Substitution by substitution on a minibinder for a Providencia FimD/PapC protein

The target is a FimD/PapC C-terminal domain-containing protein from Providencia.

Target sequence, possibly a single domain of the protein: MVLVHFPVKRGKRSFFTIRLADGKLAPFGALASLVTEKGELTSNDINVGIINDMGQVYLSGLEPSGTIKLKWGAKQSQQCEFQYQLLETDLNQGFYHVPVICQRKEAL

Starting binder: NPGSEEERERARMLLAILFHAMVKRLIQPMQEMLRRIKEGGGDDEEAEERILRMFRRKARKIFRRMKRFFMRILQ

The two are predicted to dock like this:
């Protein structure tokens, strides 16, 4: 018997307010992408977003926790990552509101 | 004036959601251009910077138009 299943996943919706390690807001136009378990950027459009002028991005289709990468240039200094957890205390009217610090991934 | 602050917060959320929806159309072409650079040589930082700058310019134009419609609420 072949069970036809359509993965009907209701991902979570979140606004992230993102600051860099120096405390400045993440730059306008930075690309925010969910990182897969293999460490690659997602190709799913709902898991990709663009930073606005208040350091904020809206993402949907999220698991309760994960890793997001920001990129606004080719150099390592123009990329960073952060891990997030969507807590009930951050939930407001169906949207999470998560302030985060985005850390540069230093070369080893 | 609590009602005014709630209206401003709701407008910020709406603006963020609409901005996300509008810029999604730019993301796939931009990622395709970046993929072609990677396949064509791998490490052309200048070409990558140019593509990302062009993308940011387009996204900023979209955001400015949207912000004009909501400026009264976002103050």

Every structure and every verdict on binding here is a computed prediction, not a measurement.

The first design changes the binder's Met30 to Leu and Glu48 to Asp. Met30, on the first helix, rests against target Leu31, while Glu48, on the second, forms a salt bridge with target Lys71 and touches Ala74. Once these substitutions are introduced, the binder is predicted to be far weaker. It has no reliable placement on the target, so contacts cannot explain the loss. The starting sequence remains the baseline, the best design so far.

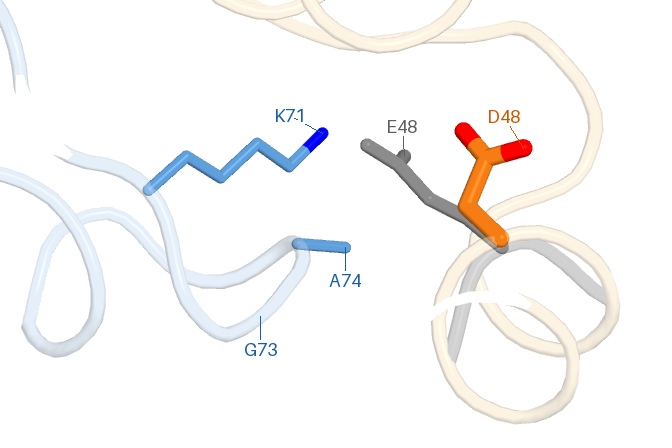
Glu48 to Asp near target Lys71, Gly73 and Ala74, with the old side chain gray, the new one orange and target residues blue. The close-ups each come from a single predicted structure, whose polar contacts are dashed; some don't hold up in repeat predictions, and the text doesn't count them.

Next come Phe19 to Tyr and Arg56 to Lys. Phe19 lies against target Phe28, Ile50 and Asn52, and Arg56 touches target Gly29 and hydrogen-bonds to the Trp72 backbone. When both are applied, binding should weaken. Tyr19 keeps only Asn52, and Lys56 trades its old partners for Phe28. A hydroxyl may suit this largely oily patch poorly, though the lost hydrogen bond could matter too.

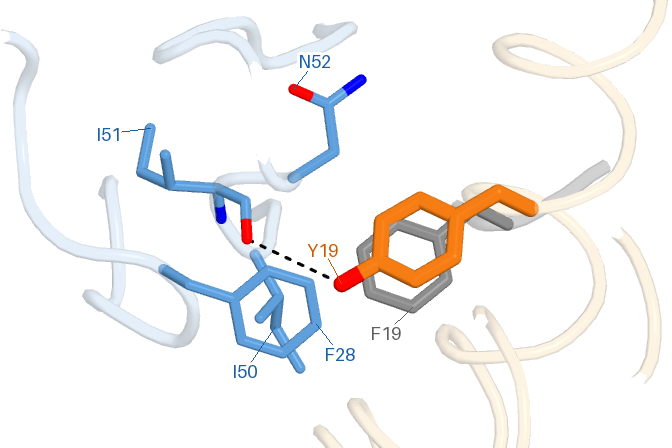
Phe19 to Tyr beside target Phe28, Ile50 and Asn52.

Met30 to Val with Glu48 to Leu revisits the contacts with target Leu31 and Lys71. The prediction flags a possible large loss of affinity. Again the binder finds no dependable pose. Leucine cannot form a salt bridge, but this pair does not separate that effect from the valine's.

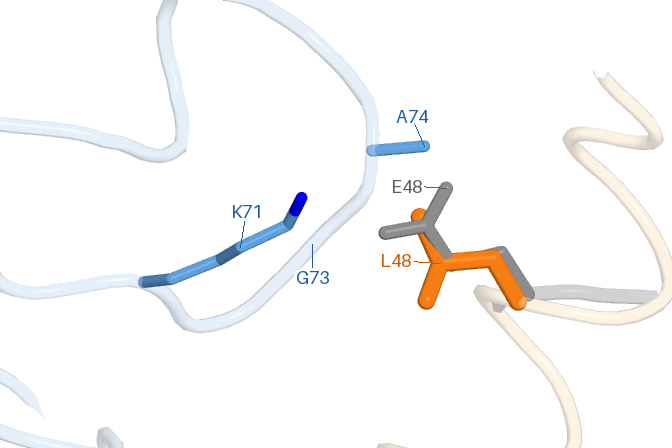
Glu48 to Leu near target Lys71, Gly73 and Ala74.

Met30 to Glu, at the contact with target Leu31, comes with Arg60 to Val, at a contact with target Phe28. The computed result: a worse binder. Val60 still touches Phe28, but Glu30 has no lasting partner, and binder Arg56 shifts its hydrogen bond from the target's Trp72 backbone to that of Phe28. A carboxylate is plausibly a poor neighbor for leucine, although either substitution may be responsible.

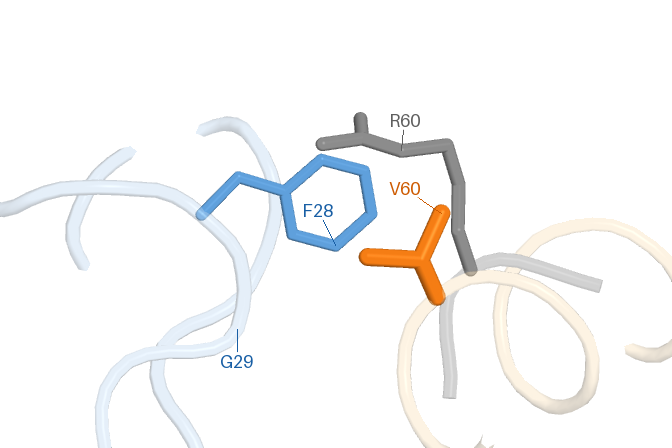
Arg60 to Val beside target Phe28 and Gly29.

Phe19 to Met replaces the ring lying on target Phe28, Ile50 and Asn52, and Ala59 to Ile enlarges a residue that just grazes Phe28 and Ile50. With these in place, the binder becomes much weaker in the model. Met19 loses steady contact, and Ile59 gains nothing from its bulk. A flexible chain probably cannot cover this patch as a flat ring does.

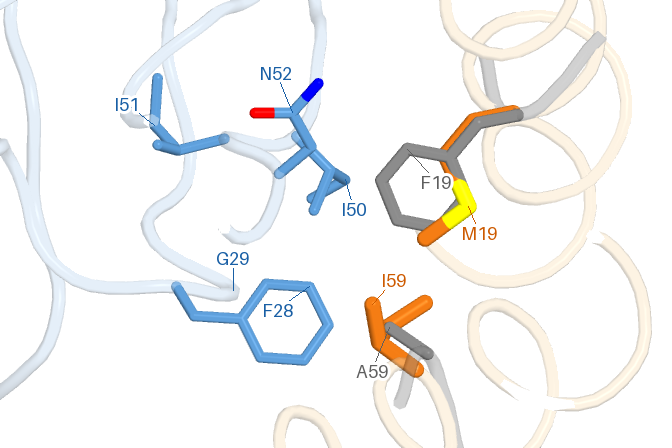
Phe19 to Met and Ala59 to Ile around target Phe28, Ile50 and Asn52.

Glu48 to Leu now appears alone, at the residue that pairs with target Lys71 and touches Ala74. Binding is expected to weaken sharply. Leu48 still meets Ala74, but the salt bridge is gone, which suggests that the charge pair matters. This substitution could also account for much of the earlier loss with Val30. The baseline is still the starting sequence.

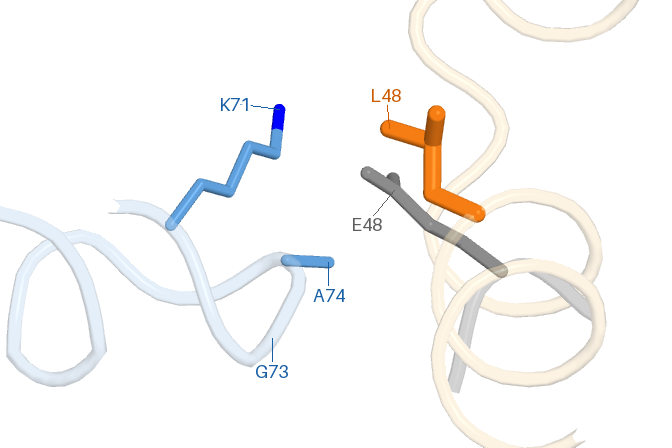
Glu48 to Leu, made alone, near target Lys71 and Ala74.

The next design combines Ala16 to Leu, Gln28 to Arg and Glu49 to Asp. Ala16 touches target Phe15, Gln28 has no regular partner, and Glu49 meets target Gly73 and Ala74, hydrogen-bonding to the latter's backbone. The prediction flags a possible gain in affinity, and this becomes the baseline. Leu16 reaches beyond Phe15 to target Asn52, Gln56 and Tyr58, Arg28 brushes target Asp45, and Asp49 keeps the hydrogen bond. Filling spare room with leucine is an attractive explanation, but the credit belongs to the group.

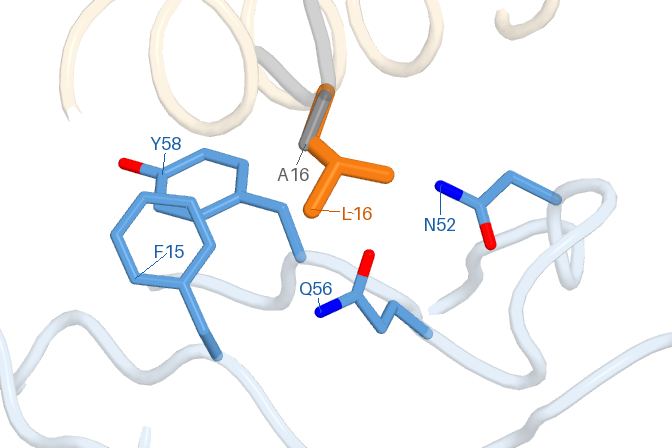
Ala16 to Leu among target Phe15, Asn52, Gln56 and Tyr58.

Asp49 to Asn alters the hydrogen bond partner of target Ala74, while Lys67 to Leu replaces the salt bridge partner of target Asp53. The forecast: essentially no change in binding, so the baseline stands. Asn49 preserves the bond, and Leu67 makes no stable contact. Apparently neither charge is essential, unlike that of Glu48.

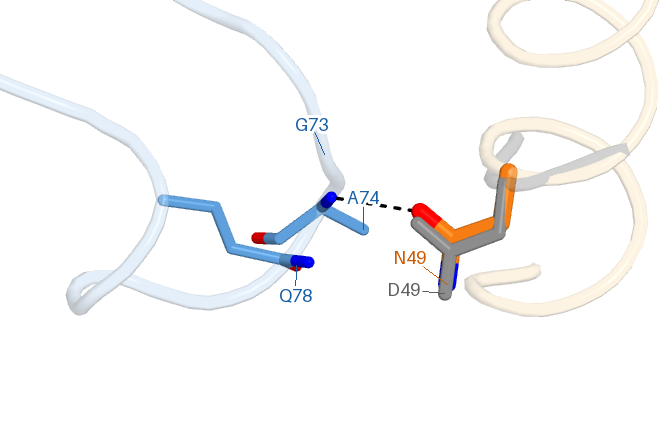
Asp49 to Asn near target Gly73, Ala74 and Gln78.

Ile17 to Leu rearranges a side chain nestled against target Phe15, Tyr58 and Phe95. Once it is introduced, the binder is predicted to be tighter, and the substitution is carried forward. Leu17 has the same partners, and binder Phe19 regains a contact with target Asn52. Leucine branches farther from the backbone and favors helices more than isoleucine does, so it may settle better among these rings.

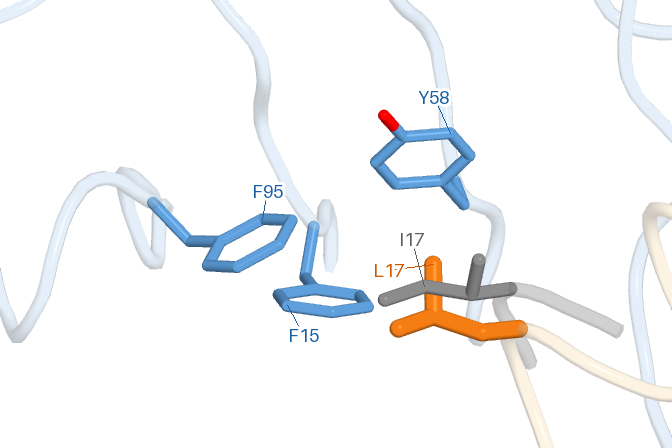
Ile17 to Leu against target Phe15, Tyr58 and Phe95.

Lys24 to Gln changes a residue leaning on target Asp45. When it is applied, binding should stay about the same, and Lys24 is retained. Gln24 hydrogen-bonds to the backbone of Asp45, perhaps an even trade on a loop where water competes for polar groups.

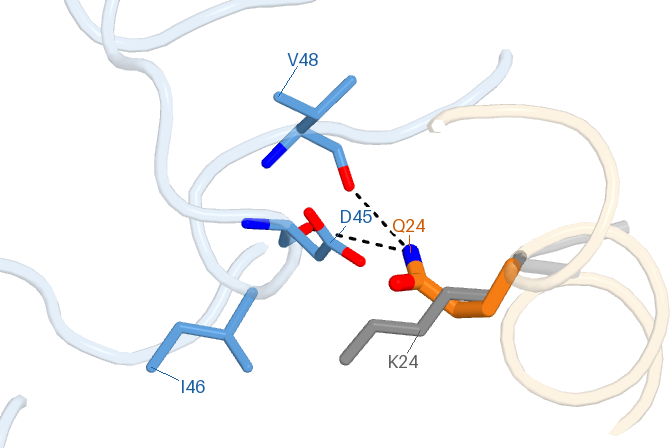
Lys24 to Gln near target Asp45, Ile46 and Val48.

Phe19 to Thr and Lys24 to Tyr act on the contacts with target Phe28, Ile50 and Asn52 and with target Asp45, respectively. The model flags a possible loss of affinity. Tyr24 still touches Asp45, but Thr19 has no steady partner, and binder Leu16 slips off target Asn52, Gln56 and Val57. Threonine is probably too small to stand in for the ring.

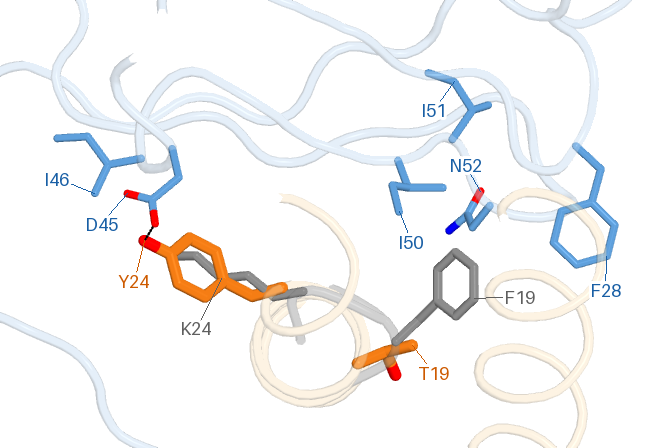
Lys24 to Tyr and Phe19 to Thr, with target Asp45, Phe28, Ile50 and Asn52.

Phe63 to Ala trims a ring that touches target Phe28 and Asp53. The computed result: little change in binding, and no new baseline. Ala63 still meets Phe28, as binder Arg56 now does, while binder His20 loses its hydrogen bond to the target's Tyr58 backbone. This ring seems dispensable, perhaps because neighbors also cover Phe28.

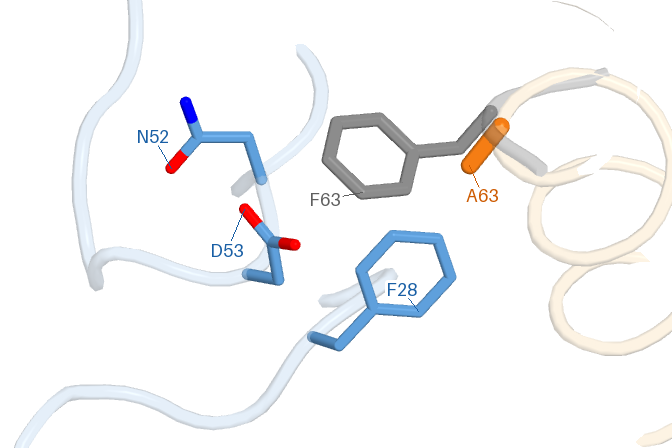
Phe63 to Ala beside target Phe28, Asn52 and Asp53.

Leu15 to Gln changes a residue with no regular target partner, and Phe55 to Ala shortens one that rests on target Ile50. With both introduced, the binder becomes tighter in the prediction, giving a new baseline. Neither new residue holds on to the target. Elsewhere, binder Gln31 gains a hydrogen bond to the target's Thr42 backbone, and Glu48 and Leu52 settle against target Lys71 and Trp72. Some contacts go, including the salt bridge from Lys67 to target Asp53. Removing bulk may let the helices reseat, though neither substitution is tested alone.

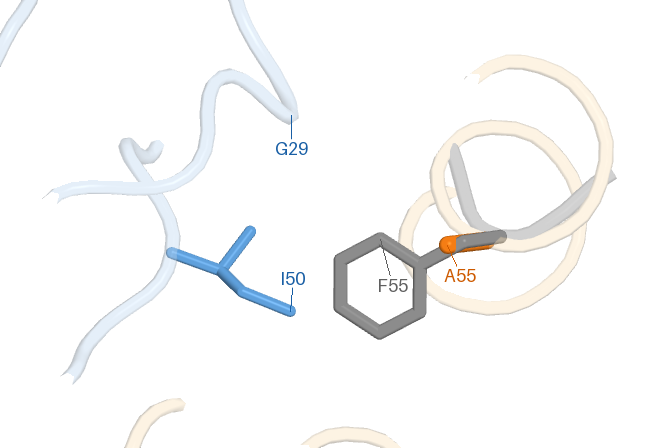
Phe55 to Ala near target Gly29 and Ile50.

Gln31 to Leu replaces the binder side chain that bonds to the backbone of target Thr42. When it is applied, binding is expected to weaken. The new leucine touches the target's Leu31 and Val48, while binder Met30 and Ile27 respectively lose those same partners. It seems to give up a hydrogen bond merely to displace its neighbors.

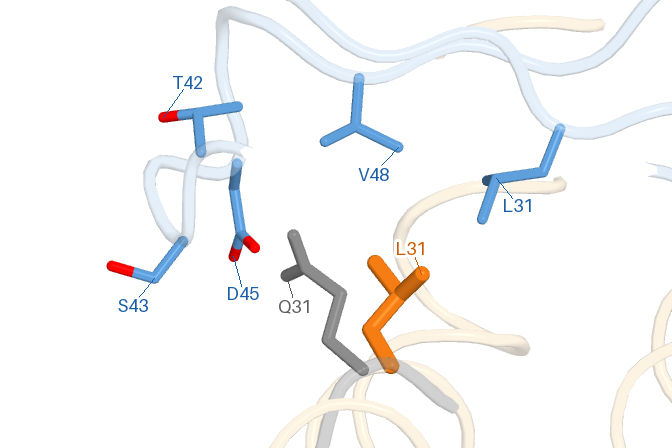
Binder Gln31 to Leu among target Leu31, Thr42, Asp45 and Val48.

Arg56 to Trp, Ala59 to Leu and Arg60 to Phe all change residues touching target Phe28, with Arg56 also meeting Gly29. The prediction flags a possible steep drop in affinity. Trp56 turns to target Trp72, Leu59 loses steady contact, and Phe60 only skims Phe28. Binder His20 also loses its hydrogen bond to target Tyr58. So much hydrophobic bulk probably pushes the second helix out of position.

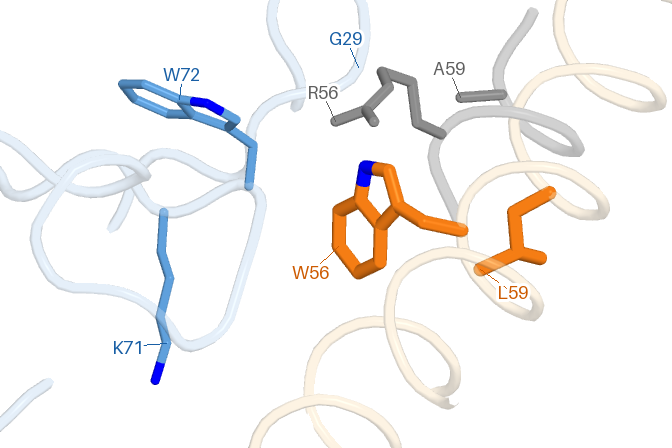
Arg56 to Trp and Ala59 to Leu near target Gly29, Lys71 and Trp72, with the old binder laid onto the new pose.

Met13 to Arg alters a contact with target Phe15 and His97, while Leu17 to Ile restores the original residue beside target Phe15, Tyr58 and Phe95. The forecast: a far worse binder. Arg13 trades His97 for Phe95, which Ile17 no longer reaches, and binder Phe19 and Arg56 both leave target Phe28. Undoing the leucine likely costs something, and a charge among these rings may add to the loss.

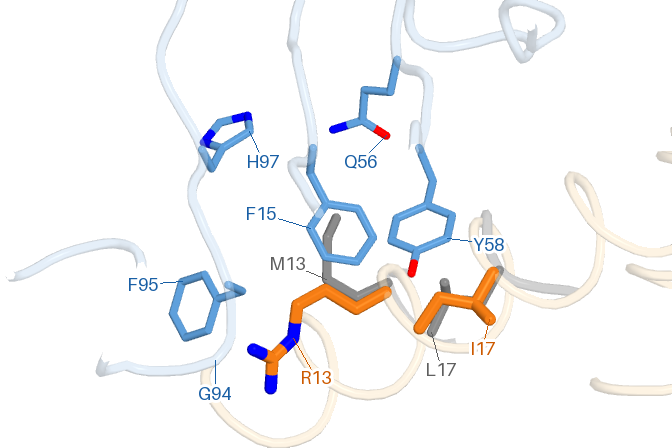
Met13 to Arg and Leu17 to Ile among target Phe15, Tyr58, Phe95 and His97.

Val23 to Thr adds polarity at a contact with target Ile50. Once it is introduced, the binder is predicted to be neither tighter nor weaker, so valine stays. Thr23 keeps the contact, and binder Ile27 joins it on Ile50. The similar shape of the two side chains probably matters more than the hydroxyl.

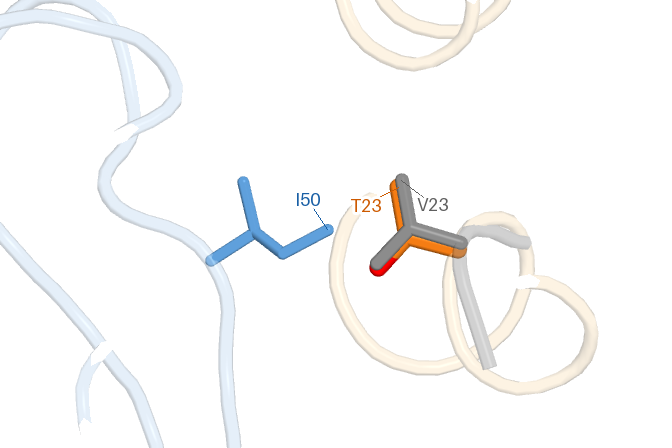
Val23 to Thr against target Ile50.

Another design combines Leu17 to Val, Gln31 to Lys and Asp49 to Phe. Leu17 sits against target Phe15, Tyr58 and Phe95, while Gln31 and Asp49 hydrogen-bond to the backbone at target Thr42 and Ala74. When these are applied, binding should weaken greatly. Lys31 keeps its bond and adds a salt bridge with target Asp45, but Val17 falls short of Phe95 and Phe49 has no stable contact. Those losses plausibly outweigh the new charge pair, whose own value is unknown.

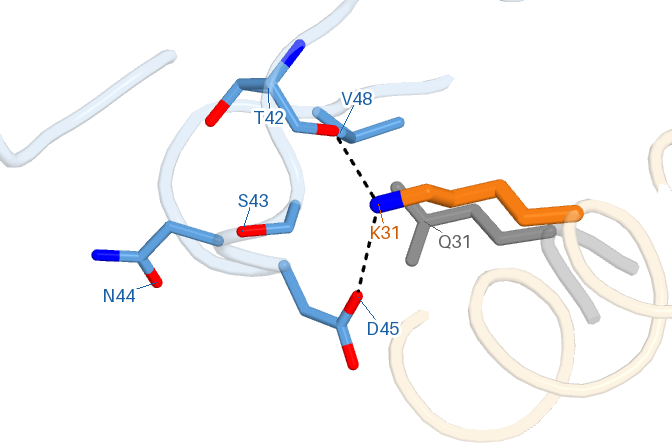
Gln31 to Lys near target Thr42, Ser43 and Asp45.

Arg8 to Lys changes a binder residue with no steady target contact. The prediction flags this as probably neutral for affinity, and the baseline stands. Lys8 also stays clear of the target, as might be expected of a conservative swap away from the interface. Binder Arg56 recovers its hydrogen bond to target Trp72 without evident benefit.

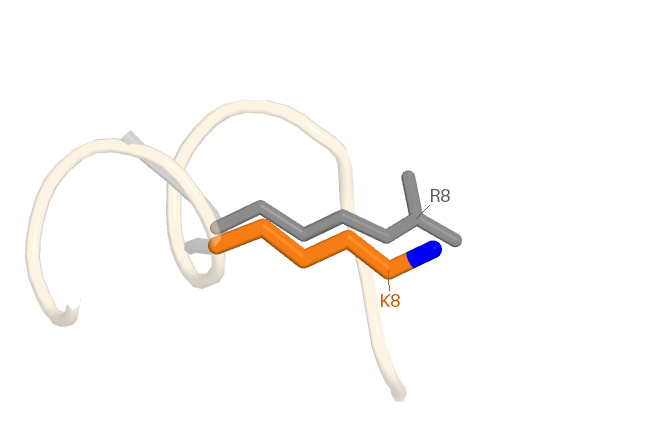
Arg8 to Lys, with no target residue close enough to be drawn.

The best design overall carries Leu15 to Gln, Ala16 to Leu, Ile17 to Leu, Gln28 to Arg, Glu49 to Asp and Phe55 to Ala. It is predicted to bind far better than the start, with a confidently modelled interface in which Arg28 forms a salt bridge with target Asp45.

Final binder: NPGSEEERERARMLQLLLFHAMVKRLIRPMQEMLRRIKEGGGDDEEAEDRILRMARRKARKIFRRMKRFFMRILQ

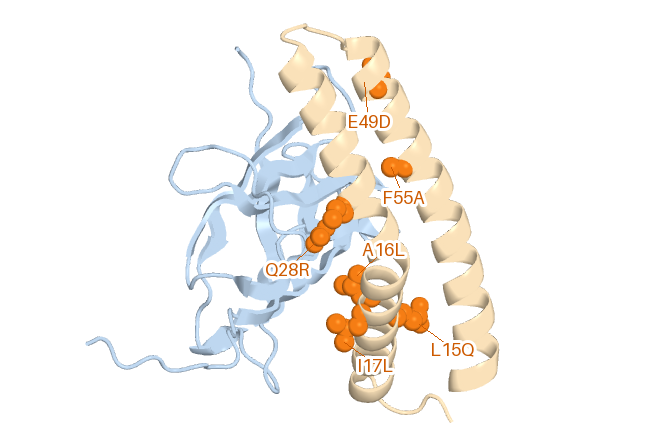
The whole final complex, with the target pale blue, the binder pale orange and the side chains that differ from the start as orange spheres.

For this target, the predictions favor well-fitted hydrophobic side chains along the binder's first helix. Met13, Leu16 and Leu17 cover the region around target Phe15, Tyr58 and Phe95, with the clearest evidence for leucine at 17, and His20 bonds to the Tyr58 backbone. Phe19 spans target Phe28, Ile50 and Asn52, and Met30 meets target Leu31. Every design replacing either fares worse, though always with other substitutions present.

They also favor specific polar partners: Glu48 for target Lys71, a hydrogen-bonding residue such as Gln31 for the Thr42 backbone, and Asp or Asn at binder position 49 for the Ala74 backbone. Binder positions 8, 23, 24, 63 and 67 tolerate the substitutions tried. The models argue against replacing the polar groups at 31, 48 and 49 with oily ones, and against loading the second helix with bulk near target Phe28 and Ile50, where the best design has alanines at 55 and 59 and arginines at 56 and 60.